The target is a DUF3501 family protein from the FCB group of bacteria.

Target sequence: MKKIELAEVKNIYEYEKIREDFRRYIIELKKRRRVEVGDRVSVVFENRDTVLFQIQEMMRAERMVDDNEIKFEVDTYNELIPDKNEISATLFIEVDDPQLLRPVLDSFIGLDRGNYVYLQIADKHKIYAEFEEGHSKEDRISAVHFIKFKFKPEQINDLKNFDNEIRLVIDHPNYKASTLINDETRKELIKDLESD

Starting nanobody, with residues numbered sequentially along the chain: QVQLQESGGGLVQPGGSLRLSCAASGLSIYYYYMSWYRQAPGKERELVATTNSLRDSTQYADSVKGRFTISRDNAKNTVSLQMNSLKPEDTAVYYCNLLDALGRDGGDYWGQGTQVTVSS

Folding the sequences together gives this model.
């Protein structure tokens, strides 16, 4: 999938003019790209538009105006854009009660270091999430994880076969949940895998 | 029902100090950019300071660097602004703002504001 170039990024003043329309578009897009896995975890499958939205929102929130800072962040966020034969996602551990934040996060310790998160294609394939390093410590876990699912050609073919059930599974000692990937979301994932 | 309640405003002499606090309910601040904005009479609202736990980022307007310190307490669900060496030009209504840092719903929440007046 093509990386974002600095020339595509609106400065914070120009972004303000189009922000509400872009937010509405992204909210609708994420209805097809967000899945809930149990009560505490959501996963958003990233594409070029969702990554651009994160860049523009971060720049706005931090009042970032320096082109060198912006270029650095664009280059960093471009790592979230899926490469060939790859699906990229952000995994969120969501806790609304402030008193439960630390206990719940602590219960997920090790999520990023084991083979606990995977896409299951029928009874044929388990495709394990590869977590980006440096976001968690051994005794402490981040609420946000950048993950990738790398596909072999036969796994892509089986994903495109709608007779195959697709599930996103979490099988951690302290959190066991799964969700069916519906047809609308599957079409988005196929689009990502077919994109250059 | 997200609610933001600012406190700690008031009248202070030049060179004095104030501490603003923003208490949030209905969400965890951990997932948000927590910001202080201010608006002086006849001027545009401007960012004063922002912080975020997820990026571990903190930013200040140039006019307040070295004088103001933003802090957060995730357990109390509060963000604070310590304002030292106050100047007459710091006089404004100060607003607490939460902006979704996860791209979930794009939530953008504002408090009602607290008045800070720096005058002899």
């Amino acid at each position: 999938m093509k990386k974002i170039e600095l020339a595509e990024v609106k400065n914070i003043y120009e972004y303000e003019k189009i922000r509400e329309d872009f937010r509405r578009y992204i909210i609708e897009l994420k209805k097809r790209r967000r899945v809930e896995v149990g009560d505490r975890v959501s996963v958003v499958f990233e594409n070029r538009d969702t990554v651009l939205f994160q860049i523009q929102e971060m720049m706005r929130a931090e009042r970032m105006v320096d082109d060198n800072e912006i270029k650095f962040e664009v280059d960093t966020y471009n790592e979230l854009i899926p490469d060939k034969n790859e699906i990229s996602a952000t995994l969120f551990i969501e806790v609304d009660d402030p008193q439960l934040l630390r206990p719940v996060l602590d219960s997920f310790i090790g999520l990023d270091r084991g083979n606990y998160v995977y896409l299951q294609i029928a009874d044929k394939h388990k495709i394990y999430a590869e977590f980006e390093e440096g976001h968690s410590k051994e005794d402490r876990i981040s609420a946000v994880h950048f993950i990738k699912f790398k596909f072999k050609p036969e796994q892509i073919n089986d994903l495109k076969n709608f007779d195959n059930e697709i599930r996103l599974v979490i099988d951690h000692p302290n959190y066991k949940a799964s969700t069916l990937i519906n047809d609308e979301t599957r079409k988005e994932l196929i689009k990502d895998l077919e994109s250059d | 029902q997200v609610q933001l309640q600012e406190s700690g405003g008031g009248l202070v002499q030049p060179g004095g100090s104030l501490r603003l606090s923003c208490a949030a309910s209905g969400l965890s601040i951990y997932y948000y950019y927590m910001s202080w904005y201010r608006q002086a009479p006849g001027k545009e609202r401007e960012l004063v300071a922002t912080t975020n736990s997820l990026r571990d980022s903190t930013q200040y307007a140039d006019s307040v660097k070295g004088r103001f310190t933003i802090s957060r307490d995730n357990a109390k669900n509060t963000v604070s602004l310590q304002m030292n060496s106050l100047k007459p030009e710091d006089t404004a209504v100060y607003y607490c703002n939460l902006l979704d840092a996860l791209g979930r719903d794009g939530g953008d929440y504002w408090g009602q504001g607290t008045q800070v007046t720096v005058s002899s």

Every structure and every binding effect described here was computed; nothing was measured in a lab.

## Round 1: Y33A

Tyr33 sits in CDR1 of the binder. In the starting design, its ring packed against Ala61 and Glu62 of the target, and it also hydrogen-bonded to Glu62. The edit swapped it for alanine.

For Y33A, predicted binding to the target was far lower than for the starting design, which stayed the running best. Ala33 only grazed the target's Ala61, and the binder's Gln59 lost its packing on Glu62. Alanine has neither an aromatic ring nor a hydroxyl, so it probably could not replace what tyrosine gave here.

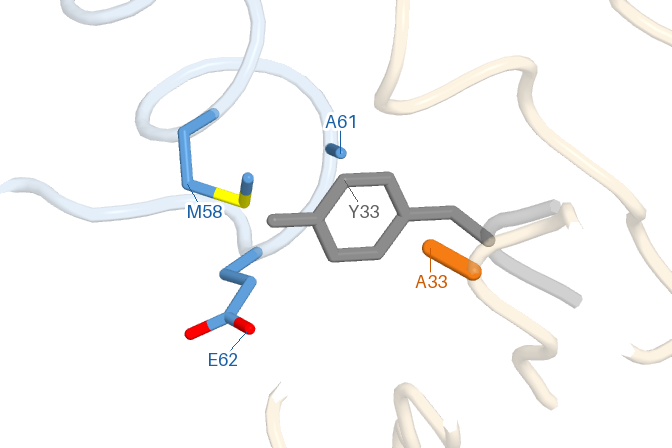
Close-up of Y33A, with the old side chain in gray, the new one in orange and the target's Met58, Ala61 and Glu62 in blue. The close-ups each come from a single predicted structure, whose polar contacts are dashed; the text goes by what most predictions agree on, which may be fewer bonds.

## Round 2: T50F

Thr50, in CDR2, made only light contact with the target's Ala61 and Glu62. The edit put a large aromatic side chain there.

T50F: predicted binding deteriorated sharply versus the running best, so the edit was dropped. Phe50 did pack on Ala61 and Glu62, but its neighbors paid for it. Tyr33 shifted onto the target's Met58 and lost its packing on Glu62, while Arg55 lost both its packing on Met58 and its salt bridge with Glu62. The likely reason is bulk: phenylalanine seems to have crowded out better contacts.

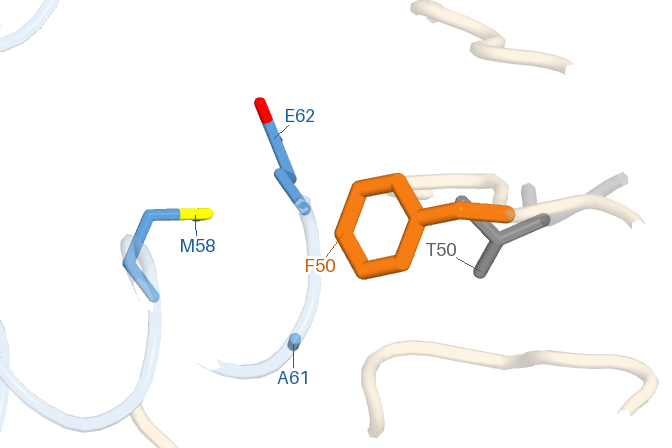
Close-up of T50F beside the target's Met58, Ala61 and Glu62.

## Round 3: R55L

Arg55, also in CDR2, was a busy residue. It packed on the target's Met58, formed salt bridges with Glu62 and Glu73, and hydrogen-bonded to Tyr77. The edit replaced it with leucine, which is nonpolar and uncharged.

For the R55L variant, predicted affinity for the target fell far below that of the running best, which was kept. Leu55 held no steady contact with the target at all. Leucine cannot pair with acidic residues, and that loss of charge probably explains much of the drop.

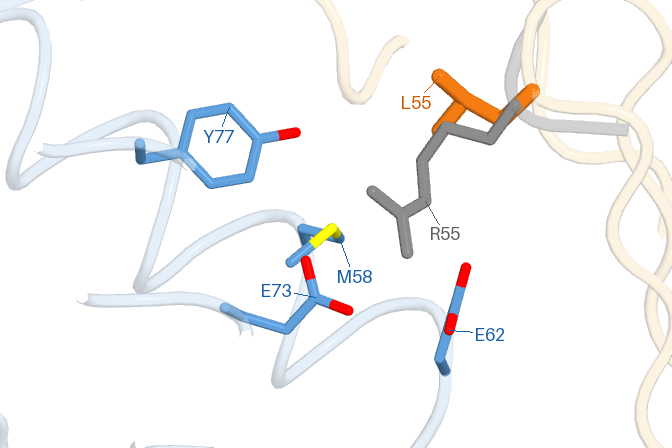
Close-up of R55L, with the target's Met58, Glu62, Glu73 and Tyr77.

## Round 4: G106P

Gly106 lies in CDR3, where its backbone hydrogen-bonded to the target's Arg23. The edit changed it to proline.

In silico, G106P should raise affinity for the target, and it became the new running best. Pro106 kept the backbone hydrogen bond to Arg23, and the backbone of the binder's Ala101 gained one to Gln54. Proline is stiffer and larger than glycine, which may have helped, but these contacts alone do not settle why.

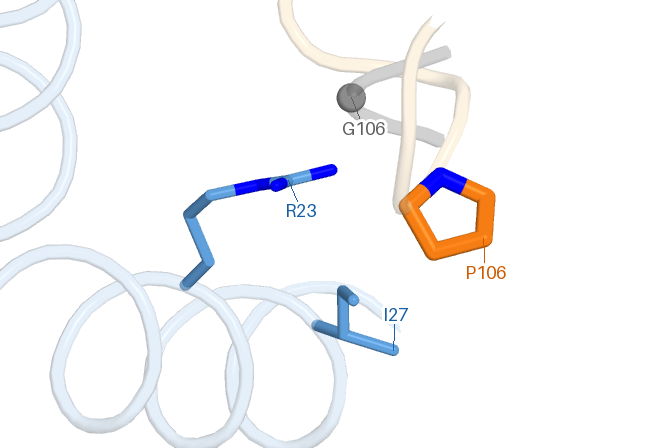
Close-up of G106P near the target's Arg23 and Ile27.

## Round 5: A101G

Ala101, in CDR3, now had its backbone hydrogen-bonded to the target's Gln54. The edit trimmed it to glycine, removing the only side-chain carbon.

For A101G, predicted binding to the target was about steady, and the running best stayed as it was. Gly101 merely brushed Gln54 and Glu57. Elsewhere in the loop, the backbones of Gly103 and Arg104 gained hydrogen bonds to the target's Arg34, and Arg104 packed on Phe92. Those gains may have offset the lost hydrogen bond.

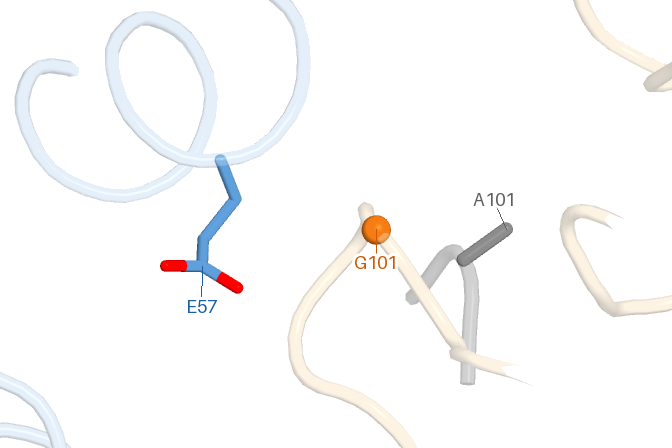
Close-up of A101G, with the target's Glu57.

## Round 6: Y31K

Tyr31, in CDR1, used its side chain to hydrogen-bond to the backbone of the target's Ile93 and Val95, and it packed on Glu94 and Val95. The edit traded this aromatic residue for a long, positively charged lysine.

Y31K: predicted binding deteriorated badly versus the running best, and the edit was not kept. The model did not settle on a trustworthy bound arrangement, so there are no new contacts to interpret. Lysine has no aromatic ring to pack with, and the nearby acidic Glu94 evidently did not make up for that.

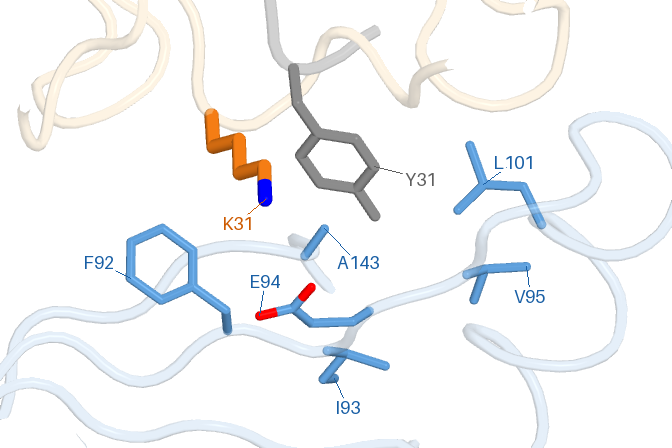
Close-up of Y31K, with the target's Phe92, Ile93, Glu94, Val95, Leu101 and Ala143.

## Round 7: L27H

Leu27, near the start of CDR1, touched the target's Asp96 and Pro98 only lightly. The edit made it histidine, a polar aromatic residue.

For the L27H variant, predicted affinity for the target stayed roughly level with the running best, which was retained. His27 still grazed Asp96. In CDR3, Pro106 packed on the target's Phe53 and Asp108 formed salt bridges with Arg19 and Arg60, while Ala101 lost its hydrogen bond to Gln54. With so little contact before or after, the side chain at 27 probably matters little.

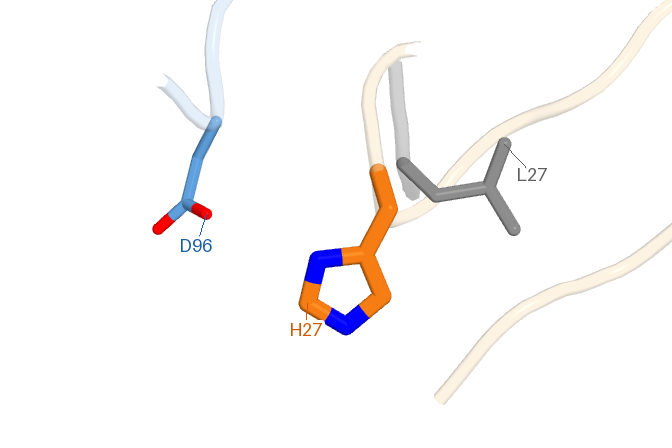
Close-up of L27H beside the target's Asp96.

## Round 8: R55N

This round returned to Arg55, which in the running best packed on the target's Met58 and Glu62 and held salt bridges with Glu62 and Glu73. Asparagine is polar, but shorter and uncharged.

In silico, R55N should lower affinity for the target by a wide margin, so Arg55 stayed. No reliable pose emerged, leaving its contacts unknown. Together with R55L, the result suggests that polarity alone is not enough here and that the positive charge matters.

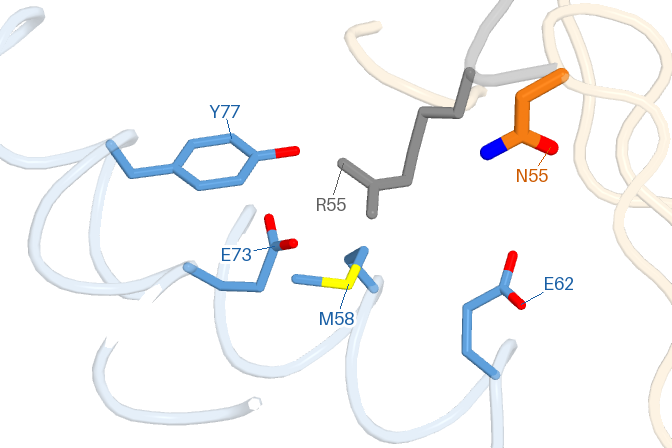
Close-up of R55N, with the target's Met58, Glu62, Glu73 and Tyr77.

## Round 9: S28K

Ser28, in CDR1, sat lightly against the target's Val95, Asp96, Pro98 and Leu101. The edit replaced this small residue with lysine.

For S28K, predicted binding to the target was much lower than for the running best, which carried on unchanged. The model again gave no pose worth trusting. Lysine is long and charged, and it may fit poorly among mostly nonpolar neighbors, even with Asp96 close by.

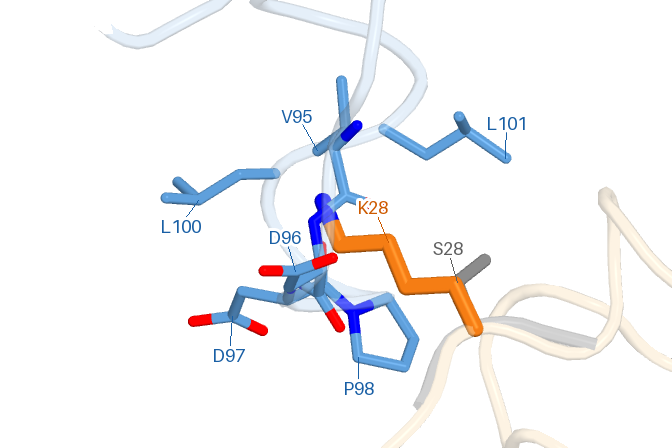
Close-up of S28K laid onto the earlier design's pose, with target residues including Val95, Asp96, Pro98 and Leu101.

## Round 10: Y30K

Tyr30, another CDR1 residue, packed on the target's Leu101 and Ala143. The edit put lysine in its place.

Y30K: predicted binding deteriorated heavily versus the running best, and the edit was set aside. Its bound pose was too uncertain to read. Leu101 and Ala143 are both nonpolar, so a charged side chain was probably a poor substitute for an aromatic one.

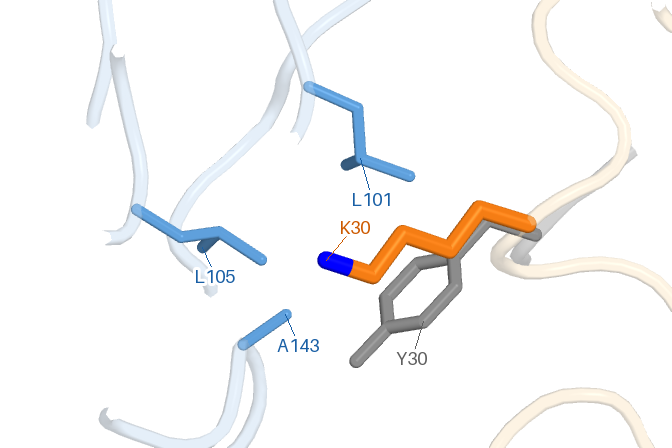
Close-up of Y30K laid onto the earlier design's pose, with the target's Leu101, Leu105 and Ala143.

## Round 11: A101K

Ala101 came up again, its backbone still hydrogen-bonded to the target's Gln54 in the running best. This time the edit went larger, to lysine.

For the A101K variant, predicted affinity for the target fell a long way below the running best, so alanine remained. No dependable pose was found. Since glycine had been tolerated here, the size or charge of lysine is the likelier problem.

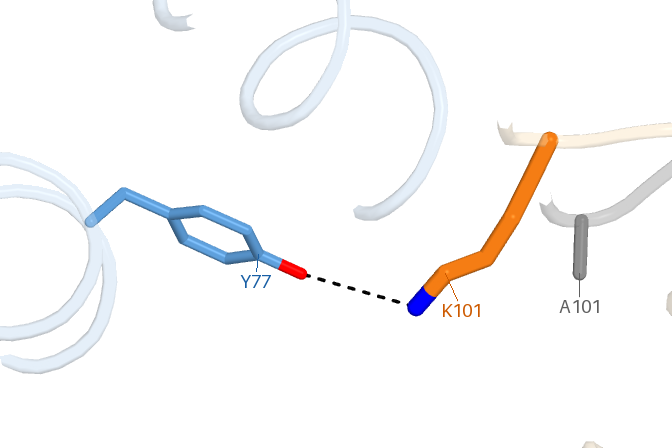
Close-up of A101K, with the target's Tyr77.

## Round 12: T50G

Thr50, which just touched the target's Ala61 in the running best, was cut back to glycine, leaving no side chain.

In silico, T50G should lower affinity for the target, though less drastically than many of the edits before it, and it was not adopted. Gly50 made no steady contact. Tyr33 lost its hydrogen bond to Glu62 and Arg55 its packing there, while Arg104 gained contacts with Arg34 and Glu94, and Asp108 a salt bridge with Arg19. Threonine's modest size may help keep its neighbors in place.

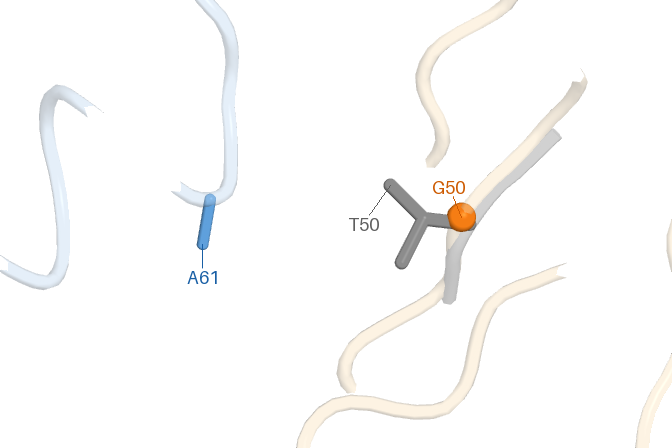
Close-up of T50G beside the target's Ala61.

## Round 13: P106F

Pro106, carried forward from G106P, contacted the target through a backbone hydrogen bond to Arg23. The edit exchanged it for phenylalanine.

For P106F, predicted binding to the target was far higher, and it became the new running best. Phe106 kept the hydrogen bond to Arg23 and packed on Ile26, Ile27, Lys30 and Phe53. Ser28 gained a backbone-to-backbone hydrogen bond with Asp96, Tyr30 one to the backbone of Ala143, and Ala101 packed on Glu57. Against that, Arg55 lost its packing on Glu62, and Ala101 its hydrogen bond to Gln54. A large aromatic side chain among mostly nonpolar residues is the likeliest source of the gain.

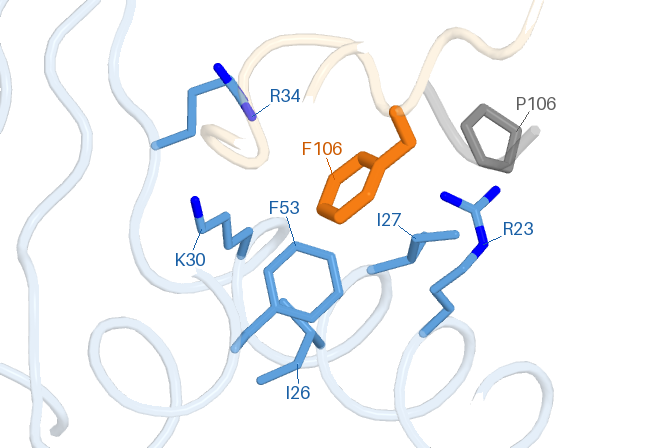
Close-up of P106F, with the target's Arg23, Ile26, Ile27, Lys30, Arg34 and Phe53.

## Round 14: Y33F

Tyr33 still packed on the target's Ala61 and Glu62 and hydrogen-bonded to Glu62. Phenylalanine keeps the ring and removes only the hydroxyl.

Y33F: predicted binding deteriorated versus the running best, and tyrosine was kept. Phe33 packed on Met58, Ala61 and Glu62, but the hydrogen bond was gone. Ala101 and Leu102 shifted too, both now packing on Met58. The missing hydroxyl is the simplest explanation, as the ring itself still found partners.

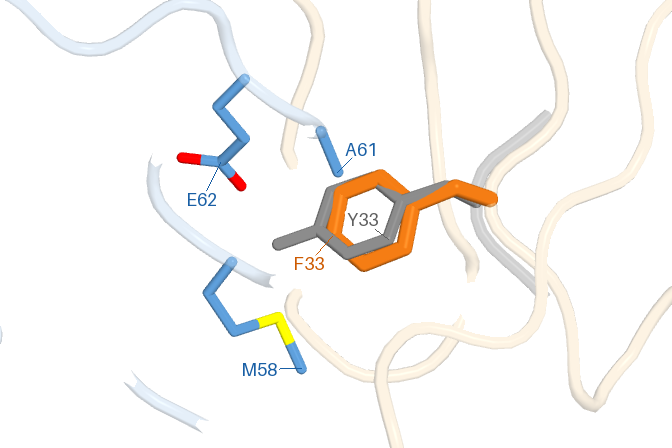
Close-up of Y33F, with the target's Met58, Ala61 and Glu62.

## Round 15: L27K

Leu27, still only skimming the target's Asp96 and Pro98, was changed to lysine.

For the L27K variant, predicted affinity for the target stayed about level with the running best, which was left as it stood. Lys27 skimmed the same two residues, and the binder's Asp108 gained a salt bridge with Arg19. As with histidine, the side chain here seems too lightly engaged to matter much.

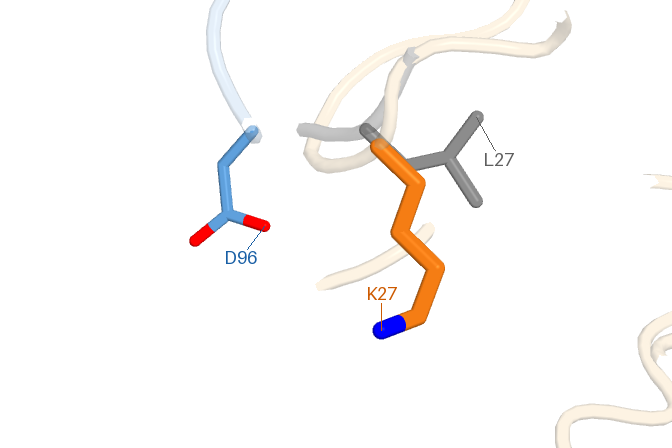
Close-up of L27K beside the target's Asp96.

The overall best is therefore the design from P106F. It differs from the starting nanobody at one position, where Gly106 became phenylalanine by way of proline, and its predicted affinity is far higher.

Final sequence: QVQLQESGGGLVQPGGSLRLSCAASGLSIYYYYMSWYRQAPGKERELVATTNSLRDSTQYADSVKGRFTISRDNAKNTVSLQMNSLKPEDTAVYYCNLLDALGRDFGDYWGQGTQVTVSS

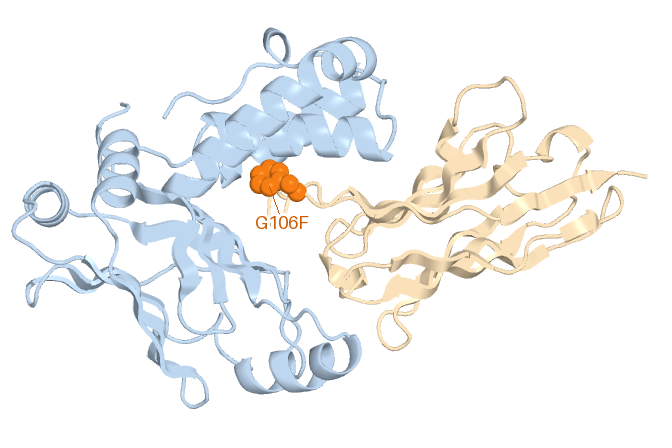
The whole final complex, with the target in pale blue, the binder in pale orange and the side chain that differs from the start as orange spheres.

## What this target wants from a binder

The predictions favor a large aromatic side chain at position 106, set against the target's Ile26, Ile27, Lys30 and Phe53. Proline there was expected to beat glycine, and phenylalanine to beat proline by far.

They also favor keeping the CDR1 tyrosines. At 33, both the ring and the hydroxyl appear to count, since alanine did much worse and phenylalanine did worse. At 30 and 31, only lysine was tried, so the case is narrower: avoid that swap.

Position 55 calls for arginine, whose positive charge suits the target's Glu62 and Glu73; neither leucine nor asparagine could stand in. Position 50 seems to want something of middling size, as both phenylalanine and glycine were predicted to hurt.

Small residues look safest at 28 and 101. Lysine was strongly disfavored at both, while glycine was tolerated at 101. Position 27 is more forgiving, with histidine and lysine both about neutral.

Finally, an added contact is not always a gain. Phe50 packed on the target and still lost badly in the predictions, apparently at its neighbors' expense, so an edit is best judged by what it does to the whole interface.